Engineer: The target is a TIGR04076 family protein from unclassified Candidatus Bathyarchaeota, possibly just one domain of it, and the binder is an 81-residue minibinder.

Target sequence: MLKPGPIFKELAAGTVTPECGRFKVGTEYTSKALNIPDGFCAWAWADIQRDVAHLAMGGDFPWISKKGSMVSCCTDGLRPVVFKLERIE

Starting binder: HKLEAKIFVLEQQSGEVSREVLENKRKYYKVVDFYRDGDKYIYVYKGPKSSGDPYYLYQIFEGDKVYVKGVDLNGKIIARN

Which site are we looking at?

Analyst: It takes in the target's helix around W45 to M57, strands including G26 to K32 and V81 to R87, and nearby loops. All structures and outcomes here are computed predictions, judged at the interface, and none is measured.

Engineer: The starting binder is our parent, and it has no reliable pose, so no contacts to go by. What does Q12E do in its first strand?

Analyst: The design ranks about the same, so the parent stays. The new glutamate only grazes target M1.

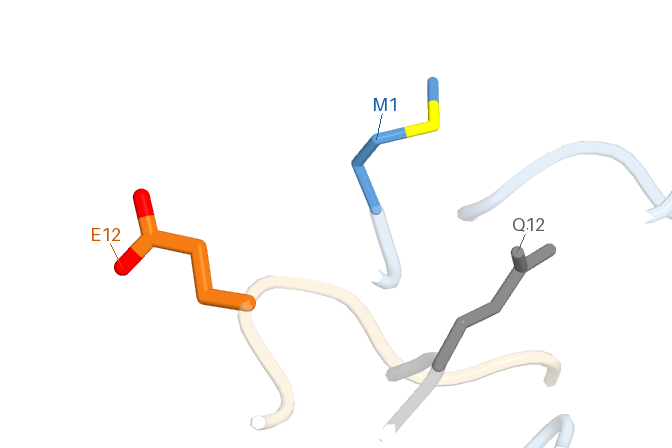
Q12E near target M1, with the old binder overlaid on the new pose, the old side chain gray, the new one orange and target residues blue. These views use one predicted model apiece and draw its polar contacts as dashes; the description keeps to bonds found in a majority of the models.

Engineer: What about S18L/V66I, in the binder's first helix and fifth strand? Neither has known contacts.

Analyst: The ranking is essentially unchanged and the pair is dropped. The binder still has no settled placement to interpret.

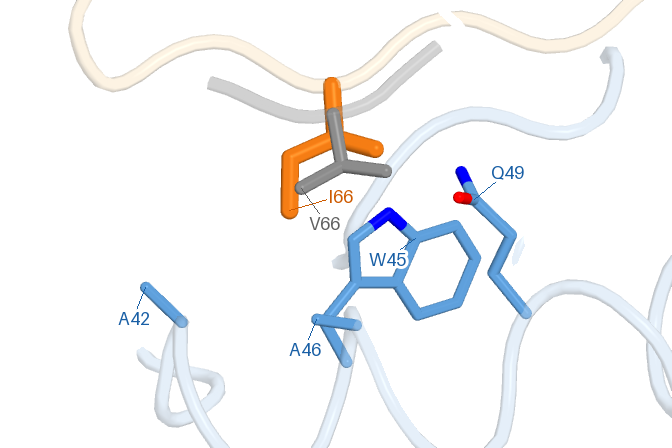
V66I with target A42, W45, A46 and Q49.

Engineer: And Q13N/Y67F, in a loop and the fifth strand of that same unplaced parent?

Analyst: This is a better predicted binder and becomes the parent. Binder N13 hydrogen-bonds to the backbone of target P18, and its own backbone bonds to that of target P80. Binder F67 brushes target Q49. The shorter amide may help anchor the loop, but the two mutations can't be separated.

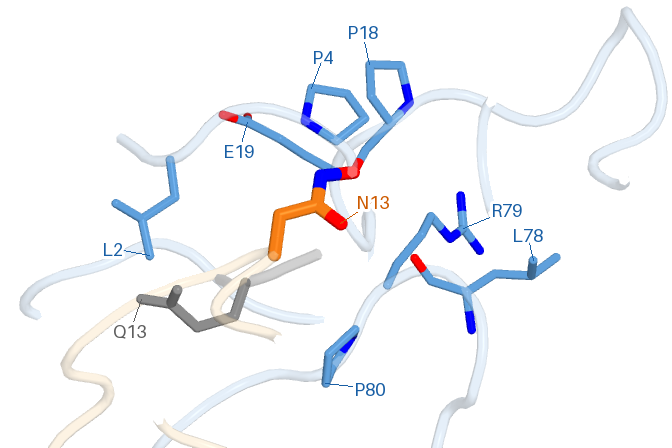
Q13N with target P18, E19, R79 and P80.

Engineer: Take Y28K/R80K. Binder Y28, in the helix, rests against target P62 and W63, while R80 just reaches target A33 and L34.

Analyst: It ranks lower and is discarded, with no reliable pose left. Lysine is probably a poor substitute for an aromatic ring against proline and tryptophan, though R80K could contribute.

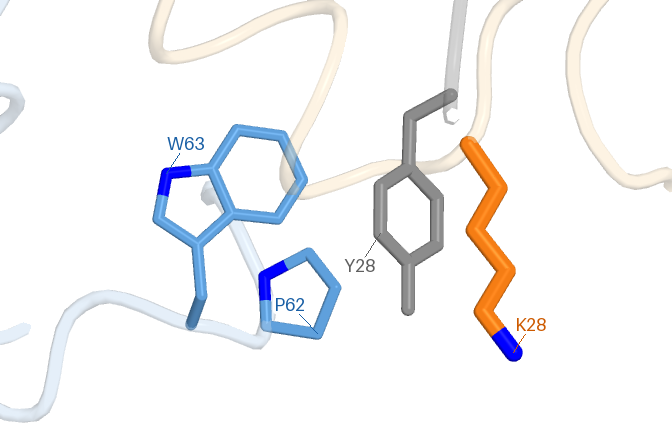
Y28K overlaid on the earlier design's pose, beside target P62 and W63.

Engineer: How does G15N/G47L fare? The binder's helical G15 skims target P80, and G47, in the third strand, has no consistent contact.

Analyst: The modelled interface improves greatly, and both mutations carry forward. Binder N15 sits against target P80 and L47 against target H54, although binder S50 loses its hydrogen bond to the target's D60 backbone. Side chains in place of glycines plausibly fill gaps and stiffen the binder, but neither earns the credit alone.

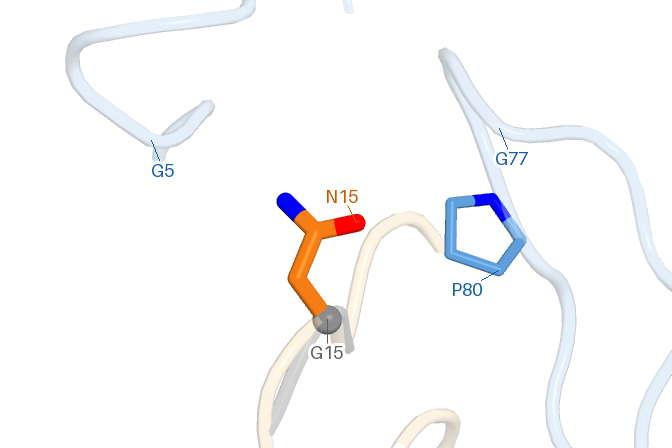
G15N with target G5, G77 and P80.

Engineer: Consider S14G/Y29L, both in binder loops. S14 shares a backbone hydrogen bond with target P80. Y29 lies against target R50 and F61, and hydrogen-bonds to the D51 side chain and the backbones of R50 and D51.

Analyst: That is a far poorer predicted binder, so the parent stands. Binder G14 keeps the backbone bond, but L29 makes only glancing contact with target R50 and D51. Losing tyrosine's ring and hydroxyl is the likelier cause, though glycine may also loosen the loop.

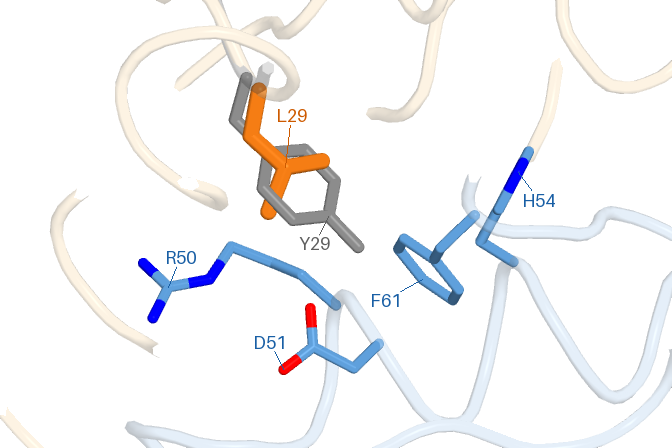
Y29L with target R50, D51, H54 and F61.

Engineer: What of K2P/Y29R? Binder K2 lies along target I88 and E89, and Y29 has the contacts just described.

Analyst: It ranks far lower and is set aside. Binder R29 forms a salt bridge with target D51, but brings positive charge up against target R50 and loses F61. Binder P2 hardly reaches target I88, and H1 leaves target M57 and G58. Both charge repulsion and a disturbed N-terminus could be responsible.

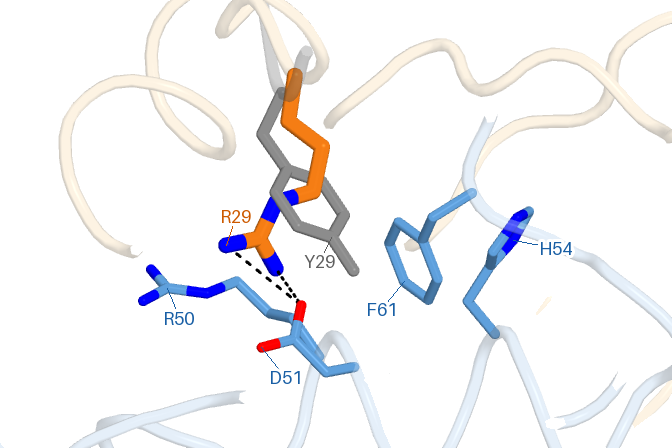
Y29R with target R50, D51, H54 and F61.

Engineer: Then F8Y/L22D/F67K. Binder F8 contacts target E28 and K84 and pairs with the K84 backbone. L22 leans on target C73 and T75, and F67 grazes target Q49.

Analyst: By the model, this is far less likely to bind, and none of it is kept. No dependable pose remains. Replacing two hydrophobic side chains with charged ones could upset the interface or the fold, and F8Y can't be judged separately.

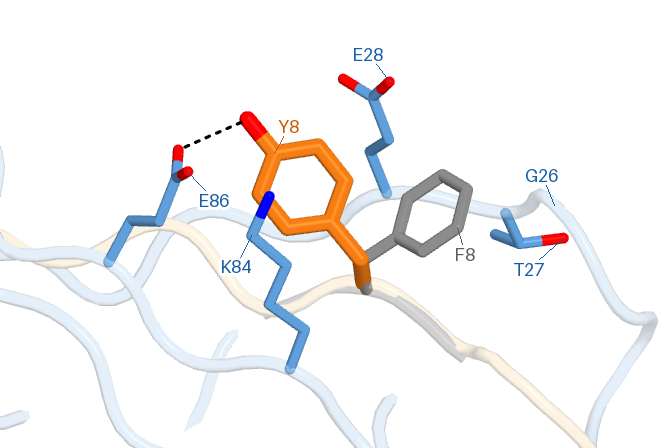
F8Y with target E28, K84 and E86.

Engineer: What does V17L do alone? That binder helix residue touches target V82.

Analyst: It ranks higher and becomes the parent. Leucine meets the same valine, while binder E11 stops resting against it. The longer hydrophobic side chain may fit more snugly, though no new contact shows this.

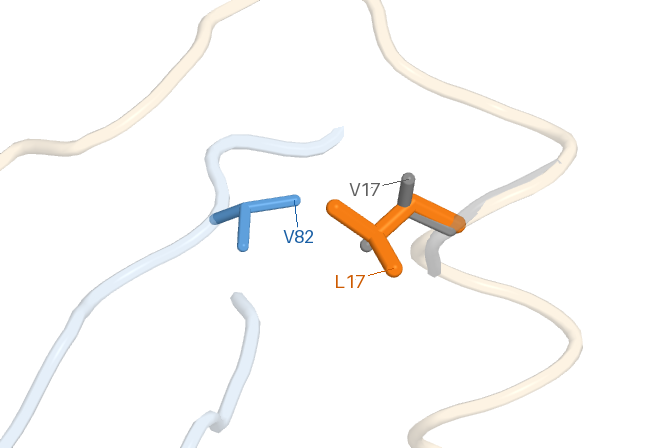
V17L with target V82.

Engineer: And V31A/K49L/I78L? None of these binder residues, in a loop and the third and sixth strands, touches the target consistently.

Analyst: The modelled interface improves, and all three enter the parent. Binder L49 settles against target G58, and neighboring S50 gains a backbone hydrogen bond to that glycine. A31 and L78 remain out of steady contact. Some contacts go, including binder Y29's bond to the target's R50 backbone. K49L is the most plausible contributor, but it isn't isolated.

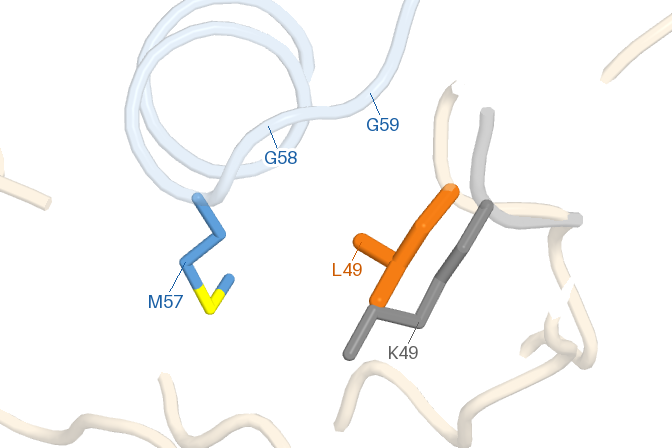
K49L with target M57, G58 and G59.

Engineer: Now Y55V, in the binder's fourth strand. The tyrosine hydrogen-bonds to target H54 and lies against both H54 and M57.

Analyst: The design is a much poorer predicted binder and is rejected. Valine keeps M57 but loses H54. Farther off, binder L3 leaves target L34 and I7 leaves target V52. Tyrosine's reach and hydroxyl appear to hold this face in place.

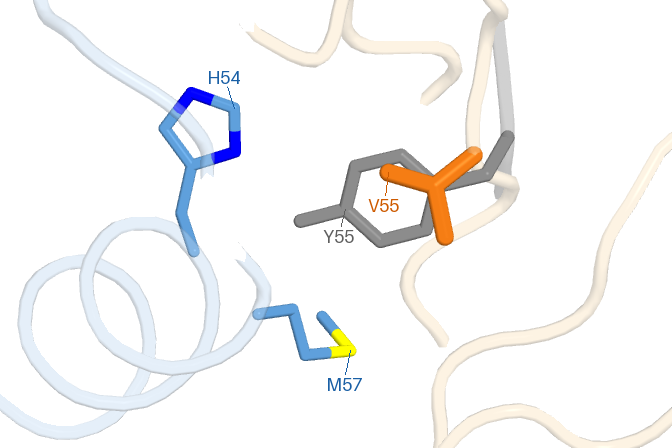
Y55V with target H54 and M57.

Engineer: What happens with V68M? Binder V68, in the fifth strand, nestles against target L34, Q49 and A53.

Analyst: It ranks lower, so valine stays. Methionine keeps Q49 and A53 and reaches target R50, but gives up L34. Binder L3 also loses its packing and backbone bond with target L34. A compact, branched side chain seems to fit this spot better.

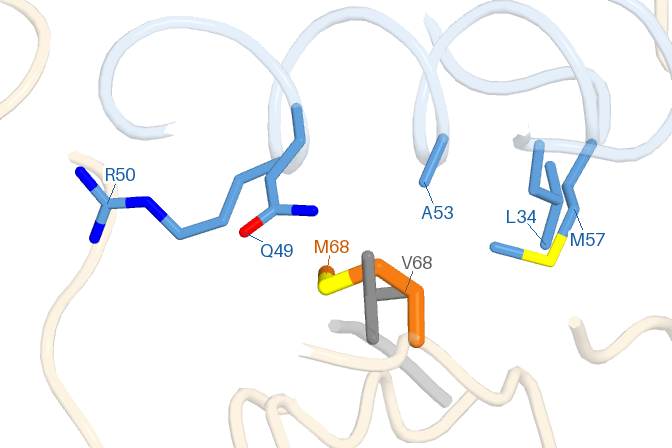
V68M with target L34, Q49, R50 and A53.

Engineer: Back at binder position 17, where leucine touches target V82, what about L17Y?

Analyst: The modelled interface deteriorates, and leucine is retained. Tyrosine reaches target V71 as well as V82, and other contacts appear elsewhere, so the contacts don't explain the drop. With valine also behind leucine, a medium-sized aliphatic side chain may be the best fit.

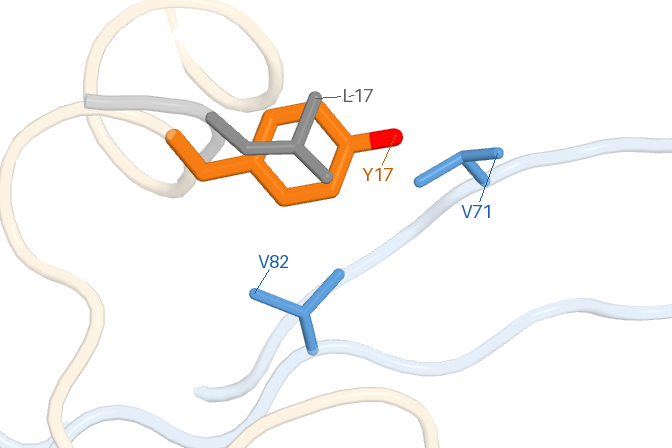
L17Y with target V71 and V82.

Engineer: And N15K, where the binder's asparagine sits against target P80?

Analyst: The ranking holds about level, and the parent is unchanged. Lysine only skims target L78 and P80, while binder L22 regains target T75. This suggests asparagine's particular contact is not essential.

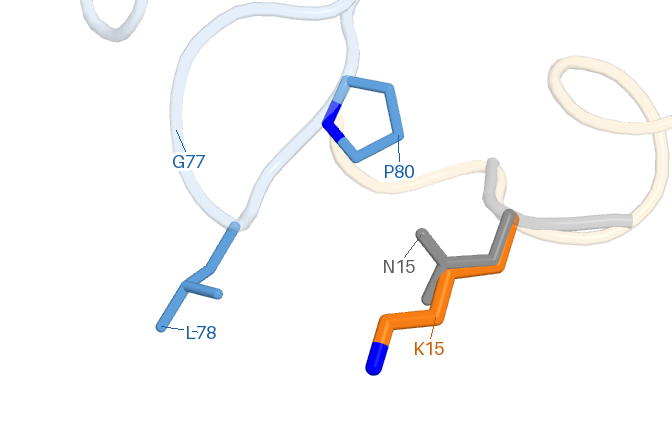
N15K with target G77, L78 and P80.

Engineer: How about L3W/L57E? Binder L3 forms backbone bonds with target A33 and L34 and touches L34 and M57. Binder L57 lightly contacts target R50, A53, H54 and M57.

Analyst: It is far less likely to bind, by the model, and is dropped. The pose becomes unreliable. Tryptophan may be too bulky for its spot, and glutamate may put charge on a partly nonpolar surface. Either could be enough.

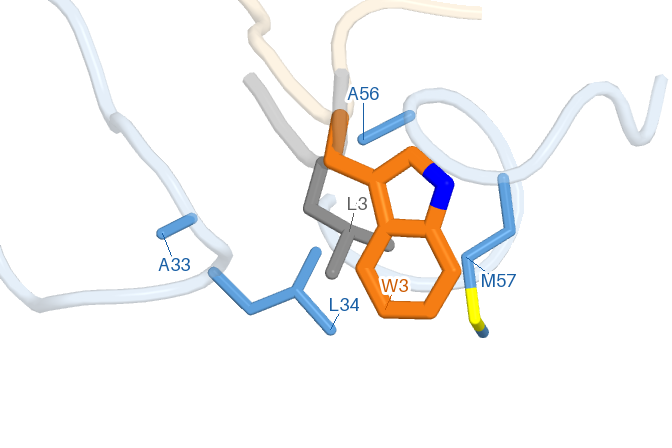
L3W with target A33, L34, A56 and M57.

Engineer: What about A5L in the binder's first strand? The alanine's contact is a backbone hydrogen bond with target S31.

Analyst: This is a poorer predicted binder, so alanine stays. Leucine keeps that bond and adds contact with target V52, L55, A56, E86 and R87. However, binder H1 loses target M57, K2 stops resting on target E89, and L3 loses its backbone bond to target L34. The extra bulk probably shifts the binder's N-terminus.

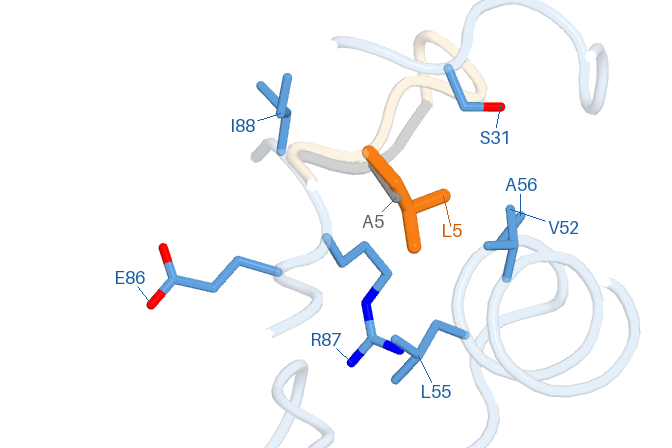
A5L with target S31, V52, L55, A56, E86 and R87.

Engineer: Take A79S, in the sixth strand, where the binder's alanine touches target M57.

Analyst: It ranks lower and is not kept. Serine still touches M57, so the contacts offer little explanation. A hydroxyl may simply be less comfortable than a methyl group beside methionine.

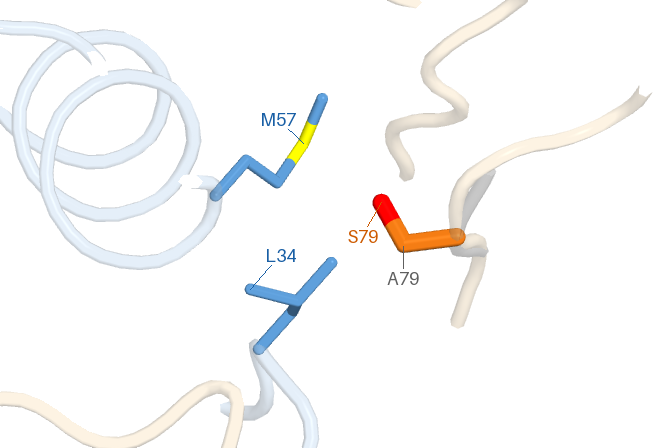
A79S with target L34 and M57.

Engineer: What does Y29M do by itself? In this parent, binder Y29 lies against target R50 and F61 and hydrogen-bonds to target D51.

Analyst: The modelled interface deteriorates sharply, and tyrosine stays. Methionine contacts target R50, F61 and W63 but loses the D51 bond. Binder Y28 also loses its hydrogen bond to target H54, and Q59 leaves target R50. Together with the leucine and arginine designs, this suggests the site favors an uncharged ring that can also donate a hydrogen bond.

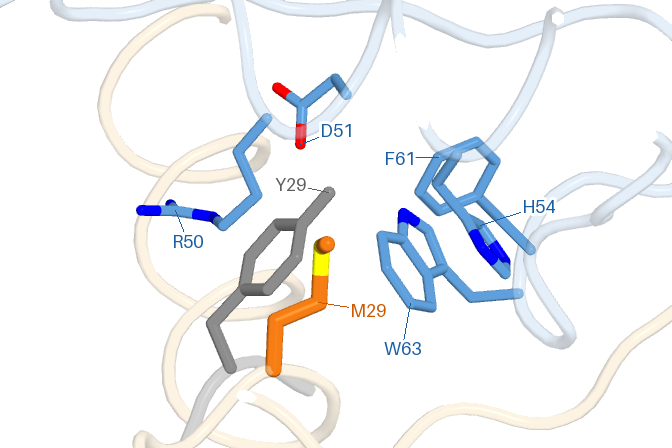
Y29M with target R50, D51, F61 and W63.

Engineer: And E11M/N81I? Binder E11 pairs its backbone with target V82. N81, at the C-terminus, touches target L34 and hydrogen-bonds to its backbone and to target N35.

Analyst: The design ranks far lower and is discarded. Binder M11 keeps the backbone pairing and I81 still touches target L34, but the hydrogen bonds from position 81 are gone. Losing the amide is the likelier cause, though E11M isn't cleared.

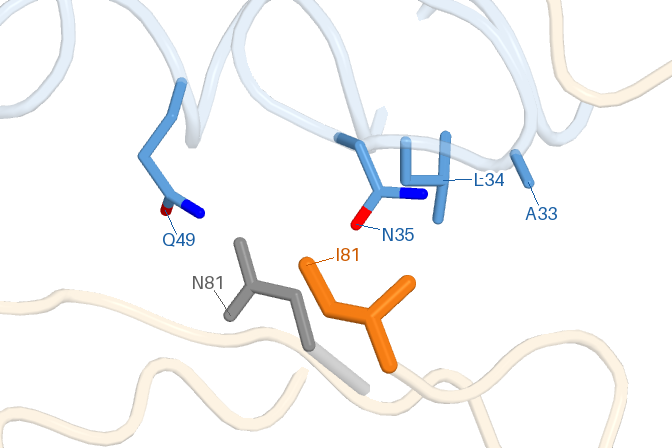
N81I with target A33, L34, N35 and Q49.

Engineer: Which design comes out best overall?

Analyst: The one carrying Q13N/G15N/V17L/V31A/G47L/K49L/Y67F/I78L. It is a far better predicted binder than the start, with a confidently modelled interface.

Final binder: HKLEAKIFVLEQNSNELSREVLENKRKYYKAVDFYRDGDKYIYVYKLPLSSGDPYYLYQIFEGDKVFVKGVDLNGKILARN

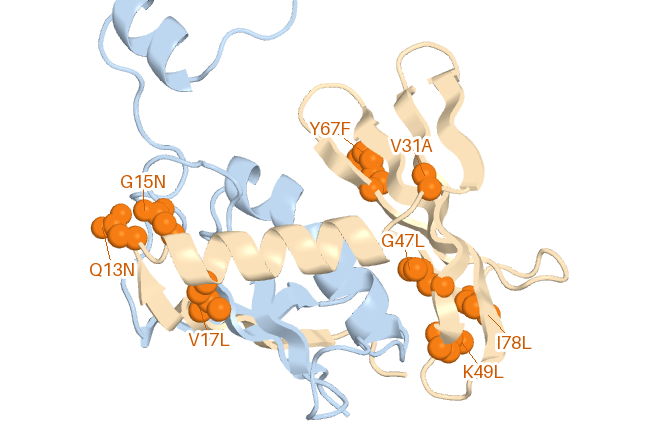
The whole final complex, with the target pale blue, the binder pale orange and side chains that differ from the start as orange spheres.

Engineer: So what does this target want from a binder?

Analyst: The predictions favor an extended segment, binder residues 3 to 13, making backbone hydrogen bonds with target strands and loops on both sides. Binder I7 and V9 add hydrophobic packing around target F83, and position 5 does better as a small alanine.

On the binder's helix, they favor leucine at 17 against target V82, while position 15 accepts either asparagine or lysine. Binder K25 forms a salt bridge with target D51. Tyrosines appear central: binder Y29 at target R50, D51 and F61, Y55 at target H54 and, less directly tested, Y28 at target P62 and W63.

On the binder's sheet, they favor compact nonpolar residues, V68 by target L34 and A79 by target M57. Leucines at 47 and 49 against target H54 and G58, and asparagine at 81 by target N35, look useful, though each is tested only alongside other mutations.

The things to avoid are replacing those tyrosines, adding bulk at binder positions 5, 17 or 68, and probably putting charges in place of hydrophobic contacts. A side chain that touches more of the target can still make a poorer predicted binder.